Student: The target is a PadR-like family transcriptional regulator from Halobacteria: MDDLTGFQRDILYVIAGGDQLNGLAIKAELEDYYETEVHHGRLYPNLDTLGNKGLIEKGEVDRRSNYYALMARGQREIKARQAWEEQYIALSTGESTAEESTDEDEGGDDTKTESTGGELAE

The starting antibody Fv, numbered sequentially along each chain, is: VH: QVQLVQSGAEVKKPGASVKVSCKASGYIFTFSVMHWVRQAPGQGLEWMGRIIIQTNTKKYAPRLQDRVTMTRDTSTSTVYMELSSLRSEDTAVYYCARFGYNEYEYSDYWGQGTTVTVSS VL: DVVMTQSPLSLPVTLGQPASISCKSSQSVVSRDGYTYLNWFQQRPGQSPRRLIYELSNRDSGVPDRFSGSGSGTDFTLKISRVEAEDVGVYYCMQSLRGPDTFGQGTRLEIK

Here is the predicted structure of the unmutated complex.
């Protein structure tokens, strides 16, 4: 996880939340979060990097369609990262009276992306 | 060959809801993103939102966000767009459109359009 | 929302002559990575829209090479090198960099 870019980590989270996603679905989910276009020329090399690191697998549906899924190592690394992050998130919201403040943190974090489908730009 | 077939024309009263269907064929339905675009009479095109079929994730235009709902049924390869609290300004032709299918195909395909008329 | 402004709104053209349609955006539609998310659509009378150009200058599959897109920053142009009868319709520019996607108001191309 420490050798990944922020973009590569975001890709992993999207893949973890799905079930054998194709590249178009991953692209659209990231665009939704970023509220801007994610070009295929940025996405696919990073998917290859994650595959070469043994974090995801790339499978073939037909000769022009691929799916992406977490490998077991990828699942373990995401869980370890989330546990580490939770340690600091709780502390940042919990100065002296943390019981209520920490609960409000996740409620405000769901910023909807307003990214529109990059398919129209293609 | 790719085909998007929409439900028939509808006449509605103000305050009602309308649900337009878009049935897809000729490709793997779950590997697509479906957009909805409408066109009021004599007016230009307005993007309404899209649904990522595989993940069931939706994004709506902010102006419509509290009135529009997009759903899909993978067993029938059908997408639905529902618009509630209808007004006369919602009178339009409503299109579904698929742009892109996989990392190599970016051709667009459009439904034939569904006319929705909102009048008292 | 990014406002897309087209000119002219009506464009009478003689068959076989060139046509040019302008589109201006209220904000840049160029990504950090240098991609320009400017698209052109055609809507023939009584038909659904069809994409002609994506990412500034790339033609969609099956679009004749007499259609070309160009521009930079916020100023864009669709050119038809030799207008044919089948080109009658309304042309829309559209940006897809920033949500929501927004269209220009349209340019009606007519044969005079």
């Amino acid at each position: 996880m420490d050798d990944l870019t922020g973009f590569q980590r975001d890709i992993l989270y999207v893949i973890a939340g799905g079930d054998q996603l194709n590249g178009l679905a991953i692209k659209a989910e990231l665009e939704d979060y970023y509220e801007t276009e994610v070009h295929h020329g940025r996405l696919y090399p990073n998917l290859d990097t994650l595959g070469n690191k043994g974090l995801i697998e790339k499978g073939e549906v037909d000769r022009r369609s691929n799916y992406y899924a977490l490998m077991a190592r990828g699942q373990r690394e995401i869980k370890a990262r989330q546990a580490w992050e939770e340690q600091y998130i709780a502390l940042s919201t919990g100065e002296s009276t943390a019981e209520e403040s920490t609960d409000e943190d996740e409620g405000g974090d769901d910023t909807k992306t307003e990214s529109t489908g990059g398919e129209l730009a293609e | 060959q790719v085909q998007l077939v929409q439900s028939g024309a509808e006449v509605k009263k103000p305050g009602a809801s309308v649900k337009v269907s878009c049935k897809a064929s000729g490709y793997i339905f779950t590997f697509s993103v479906m957009h909805w675009v409408r066109q009021a009479p004599g007016q230009g095109l307005e993007w309404m939102g899209r649904i990522i079929i595989q993940t069931n994730t939706k994004k709506y235009a902010p102006r419509l966000q509290d009135r529009v709902t997009m759903t899909r049924d993978t067993s029938t390869s059908t997408v639905y767009m529902e618009l509630s609290s209808l007004r006369s300004e919602d009178t339009a032709v409503y299109y579904c459109a698929r742009f892109g299918y996989n990392e190599y195909e970016y051709s667009d395909y459009w439904g034939q359009g569904t006319t929705v008329t909102v009048s008292s | 929302d990014v406002v897309m402004t087209q000119s002219p709104l009506s464009l009478p053209v003689t068959l076989g002559q060139p046509a040019s349609i302008s589109c201006k955006s209220s904000q840049s539609v160029v990504s950090r990575d240098g991609y320009t998310y400017l698209n052109w659509f055609q809507q023939r009378p009584g038909q659904s829209p069809r994409r002609l150009i994506y990412e500034l200058s790339n033609r969609d599959s099956g679009v004749p090479d007499r259609f070309s897109g160009s521009g930079s920053g916020t100023d864009f142009t669709l050119k038809i090198s030799r207008v044919e009868a089948e080109d009658v319709g309304v042309y829309y520019c559209m940006q897809s960099l920033r949500g929501p996607d927004t269209f220009g108001q349209g340019t009606r191309l007519e044969i005079k």

Tutor: Every structure and binding outcome here is a prediction from a modeled interface, not a measurement.

Student: Is binding impaired by heavy-chain Y101S with light-chain Y37F?

Tutor: Not at all; it's predicted to be enhanced, and this mutant becomes the template. Light-chain F37 lies against target E37 and H39 as the tyrosine does, so the hydroxyl seems dispensable. In CDR-H3, heavy-chain Y101 grazes target N22, L24, D62 and S65, while the smaller serine brushes K27 and H40. The pose shifts: heavy-chain N102 trades a hydrogen bond to the target's R64 backbone for contact with L24, and light-chain D33 gains a salt bridge to target R42. Neither edit can take sole credit.

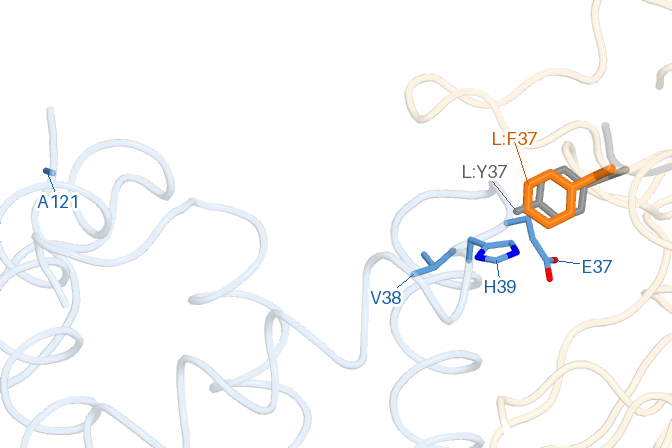
Light-chain Y37F is shown near target E37, V38 and H39, with the old side chain gray, the new one orange and target residues blue. In every panel, a dashed line is a polar contact in that particular model; the text counts only contacts that most of the models share.

Student: Can you tell me whether heavy-chain T57N/E103I with light-chain Y35S/S96R improves or worsens binding?

Tutor: It's predicted to worsen it greatly, so the template stays. In the template, heavy-chain T57 hydrogen-bonds to target E29, heavy-chain E103 rests on target Y44, light-chain Y35 meets target H39, and light-chain S96 skims target E37. The mutant can't be placed reliably, so its contacts are unknown. Disturbing several sites at once may be too much.

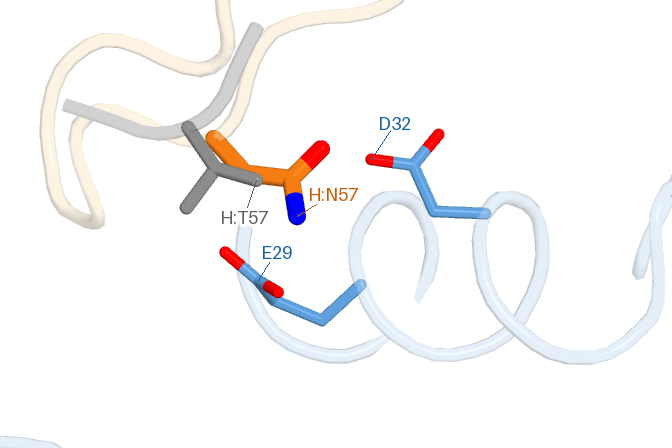
Heavy-chain T57N is overlaid on the template's pose near target E29 and D32.

Student: After heavy-chain R50N/T55S/E103Y with light-chain E55L, does the antibody bind more or less avidly?

Tutor: Far less avidly, the prediction says, and the edits are dropped. They remove the charge that pairs heavy-chain R50 with target D32, and the carboxylate through which light-chain E55 hydrogen-bonds to target H39. They also alter heavy-chain T55, which bonds to target E29, and heavy-chain E103, beside target Y44. Lost polar pairing is a plausible cause, but there is no trustworthy pose to check.

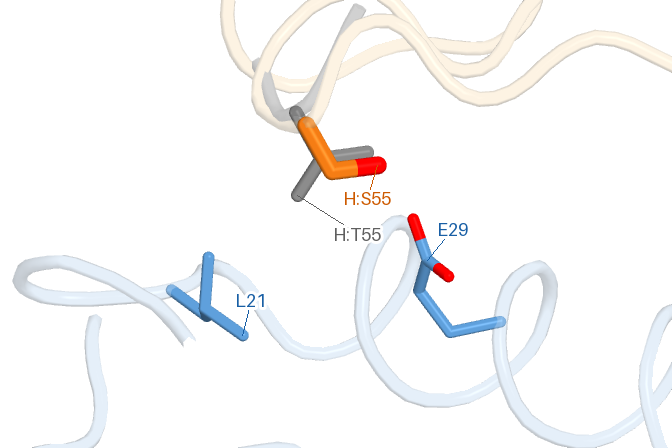
Heavy-chain T55S is overlaid on the template's pose near target L21 and E29.

Student: Is binding preserved, improved, or reduced following heavy-chain G100D?

Tutor: Preserved, as modeled, so the template is unchanged. This CDR-H3 glycine has no lasting target contact, and the aspartate only just reaches target L24. The pose moves and heavy-chain E103 gains a salt bridge to target K58, without evident net benefit.

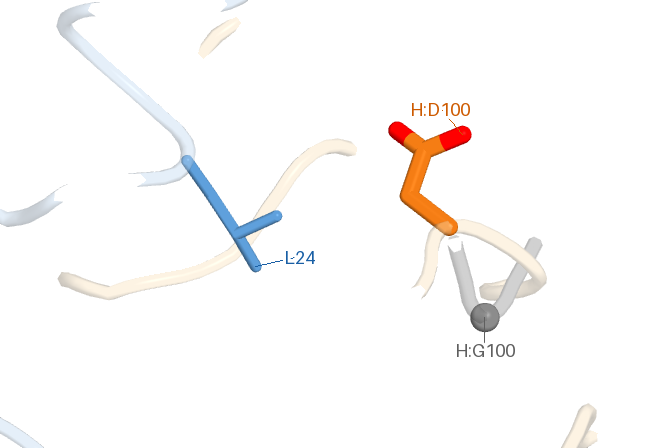
Heavy-chain G100D is shown with target L24.

Student: Is binding impaired by light-chain Y35V?

Tutor: Yes, predicted binding is impaired, and the tyrosine stays. Either residue at this CDR-L1 position sits against target H39, so the contacts alone don't explain the loss. A broad aromatic ring probably covers histidine better than a short, branched side chain does.

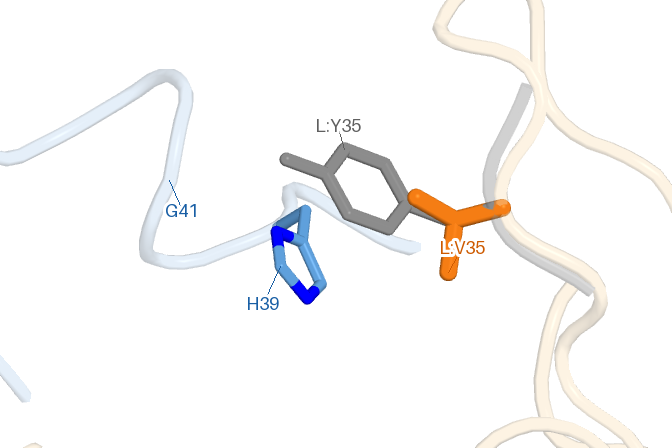
Light-chain Y35V is shown with target H39 and G41.

Student: Does heavy-chain G100D with light-chain G99R improve or worsen binding?

Tutor: It improves predicted binding, and both edits enter the template. Where the CDR-L3 glycine makes no stable contact, light-chain R99 forms salt bridges with target E31 and E37, its long, positive side chain suiting that acidic pair. Heavy-chain position 100 has no steady partner before or after. Since G100D alone looks neutral, the arginine is the likely source of the gain, though the two could cooperate.

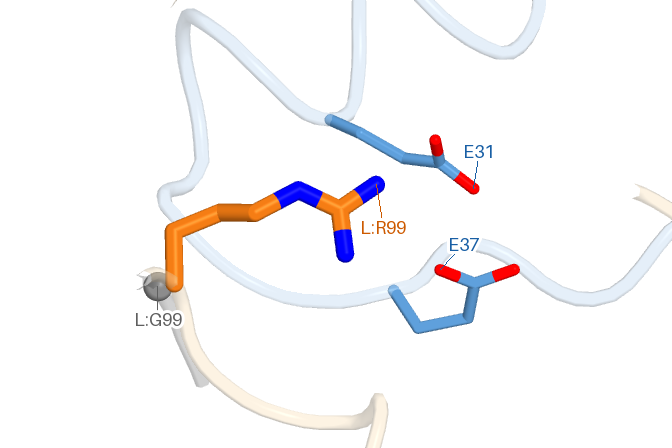
Light-chain G99R is shown with target E31 and E37.

Student: After heavy-chain I28L with light-chain R99W, is binding more or less avid?

Tutor: Less avid in the model, so neither is kept. In CDR-H1, heavy-chain I28 and L28 both graze target V61, D62 and S65. Light-chain W99 lies against target E35 and makes a backbone-to-backbone hydrogen bond with it, but the salt bridges to target E31 and E37 disappear. That suggests charge serves better than bulk here, although I28L may contribute.

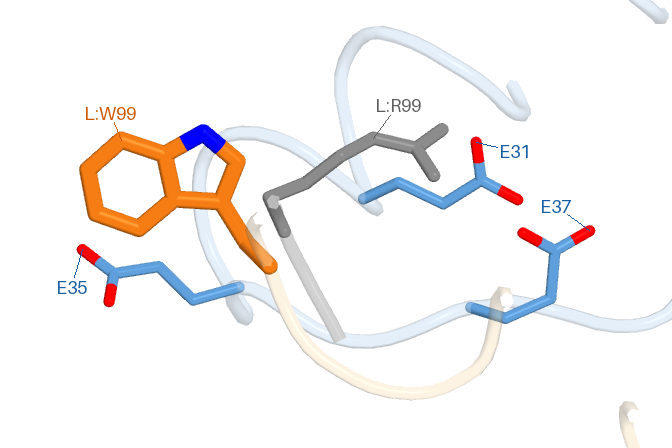
Light-chain R99W is shown with target E31, E35 and E37.

Student: Is binding preserved, improved, or reduced following light-chain D101Y?

Tutor: Improved, by prediction, and this is the new template. The CDR-L3 aspartate has no persistent target contact, and the tyrosine merely brushes target E37. So faint a contact explains little; removing a negative charge near an acidic surface may be what helps.

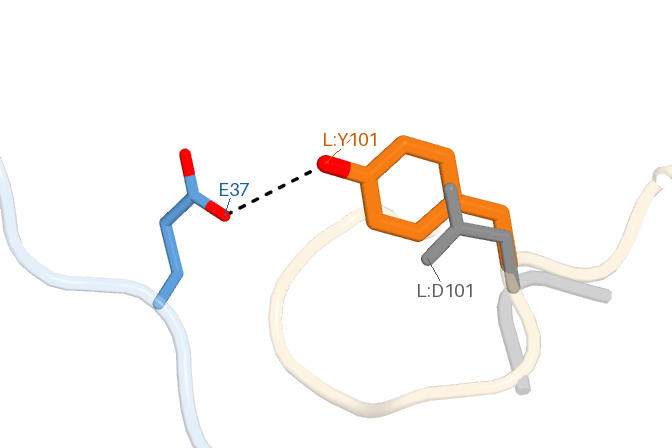
Light-chain D101Y is shown with target E37.

Student: Is binding impaired by heavy-chain E105Y?

Tutor: No, it's predicted to be preserved, and the template stands. This CDR-H3 glutamate forms a salt bridge with target R64, whereas tyrosine rests against that arginine. Either the ring compensates or the bridge is worth little.

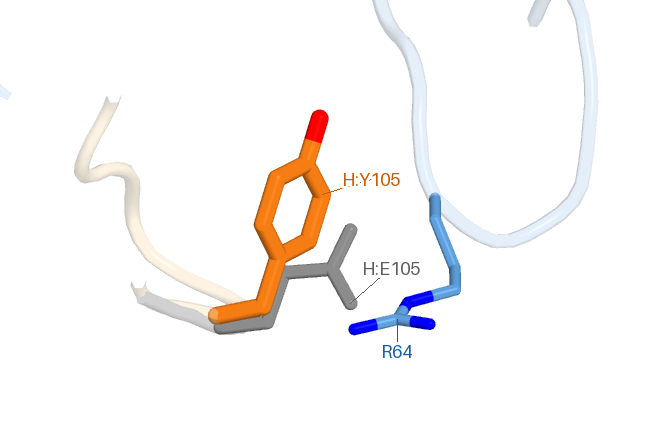
Heavy-chain E105Y is shown with target R64.

Student: Can you tell me whether heavy-chain N102D/E105G with light-chain L56V/S96T improves or worsens binding?

Tutor: It improves computed binding, and all four edits join the template. Heavy-chain D102 keeps the asparagine's contact with target Y44 and adds L24, while heavy-chain G105 gives up the bridge to target R64. Light-chain position 56 still has no steady contact, and position 96 still skims target E37.

Elsewhere in the heavy chain, S101 settles against target H40 and E103 hydrogen-bonds to target N66, while D100 loses contact with target L24 and Y106 loses a hydrogen bond to target H40. Glycine's flexibility may let CDR-H3 resettle, but this mutant doesn't separate the edits.

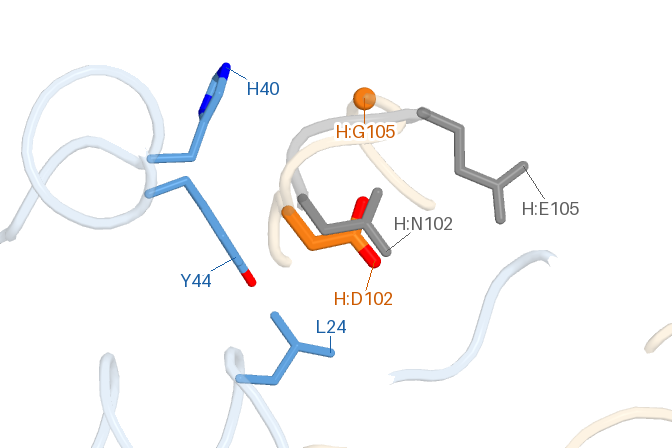
Heavy-chain N102D/E105G is shown near target L24, H40 and Y44, with the old binder overlaid on the new pose.

Student: After light-chain V30E, does the antibody bind more or less avidly?

Tutor: Apparently neither; modeled binding looks unchanged, and the valine stays. Neither side chain at this CDR-L1 position steadily engages the target, which may be why the added charge is tolerated.

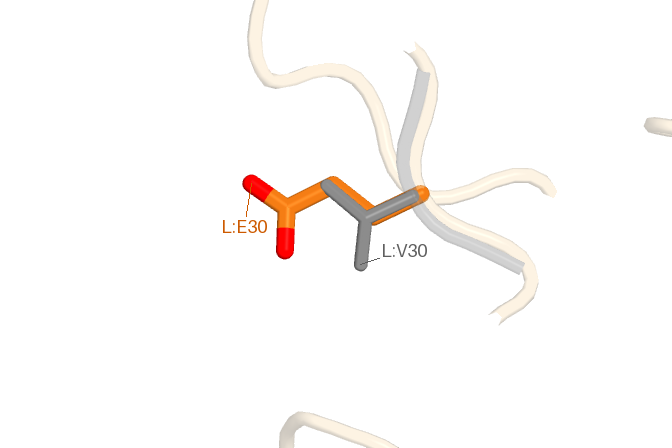
Light-chain V30E is shown with no target residue near enough to draw.

Student: Is binding preserved, improved, or reduced following light-chain D60L?

Tutor: Improved in the prediction, so the template takes it. Neither residue at this CDR-L2 position holds a target contact. Over in the heavy chain, V33 and D100 gain contact with target L24, and S101 moves its hydrogen bond from target H40 to K27. Light-chain Y101 loses a hydrogen bond to target E37. The effect seems indirect, and the contacts don't reveal how it arises.

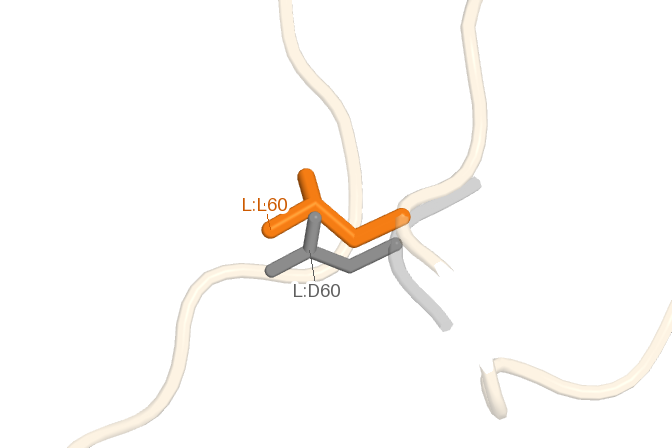
Light-chain D60L is shown with no target residue near enough to draw.

Student: Is binding impaired by heavy-chain F31R with light-chain L97G?

Tutor: Yes, it's expected to be impaired, and the template stays. In CDR-H1, heavy-chain F31 nestles among target N22, V61, S65 and Y67; arginine retains only N22. Light-chain G97 keeps the backbone hydrogen bond with target E37 but loses the one to T36. Heavy-chain S101 also swaps its bond to target K27 for one to H40, where it loses packing, and light-chain D33 gains a bridge to target R42. Lost aromatic packing, a looser CDR-L3 or both could be responsible.

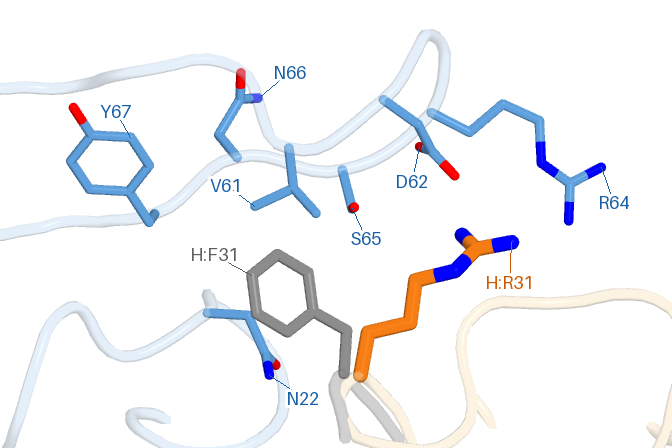
Heavy-chain F31R is shown with target residues including N22, V61, S65 and Y67.

Student: Does heavy-chain D102N improve or worsen binding?

Tutor: Neither; the prediction looks neutral, so the aspartate stays. The restored asparagine keeps contact with target Y44 but loses L24. Heavy-chain S101 again shifts its hydrogen bond from target K27 to H40 and stops packing there. The charge at heavy-chain 102 therefore seems unnecessary, and N102D alone probably doesn't explain the earlier gain.

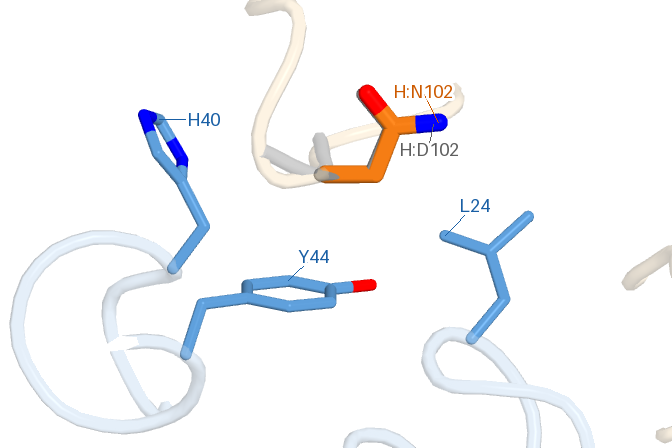
Heavy-chain D102N is shown with target L24, H40 and Y44.

Student: Which design is best overall?

Tutor: The current template, predicted to bind far better than the start. It carries heavy-chain G100D/Y101S/N102D/E105G and light-chain Y37F/L56V/D60L/S96T/G99R/D101Y.

Its sequence is: VH: QVQLVQSGAEVKKPGASVKVSCKASGYIFTFSVMHWVRQAPGQGLEWMGRIIIQTNTKKYAPRLQDRVTMTRDTSTSTVYMELSSLRSEDTAVYYCARFDSDEYGYSDYWGQGTTVTVSS VL: DVVMTQSPLSLPVTLGQPASISCKSSQSVVSRDGYTFLNWFQQRPGQSPRRLIYEVSNRLSGVPDRFSGSGSGTDFTLKISRVEAEDVGVYYCMQTLRRPYTFGQGTRLEIK

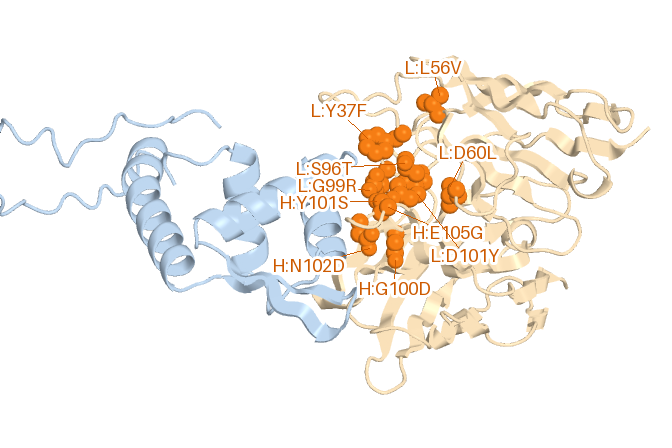
The whole final complex is shown with the target pale blue, the binder pale orange and side chains that differ from the start as orange spheres.

Student: What does this target want from a binder?

Tutor: In the light chain, the predictions favor arginine at 99 facing target E31 and E37, tyrosine over aspartate at 101, and leucine over aspartate at 60. Around target H39, they favor aromatic rings at light-chain 35 and 37 and a hydrogen-bonding glutamate at 55, while the backbone of light-chain L97 holds target T36 and E37.

In the heavy chain, they favor keeping an aromatic at 31 against target V61 and Y67. CDR-H2 meets the target helix bearing E29 and D32 with a positive R50, a hydrophobic I52 and the hydroxyls of T55 and T57, while heavy-chain Q54 bonds to nearby target backbone. The favored CDR-H3 has small residues at 101 and 105, with E103 reaching target Y44, K58 and N66, and Y104 against target R64. Many of these preferences rest on modeled contacts or combined edits rather than single changes.

The predictions argue against shrinking light-chain Y35, and against combinations that remove light-chain R99, replace heavy-chain F31 and light-chain L97, or disturb several polar contacts at once.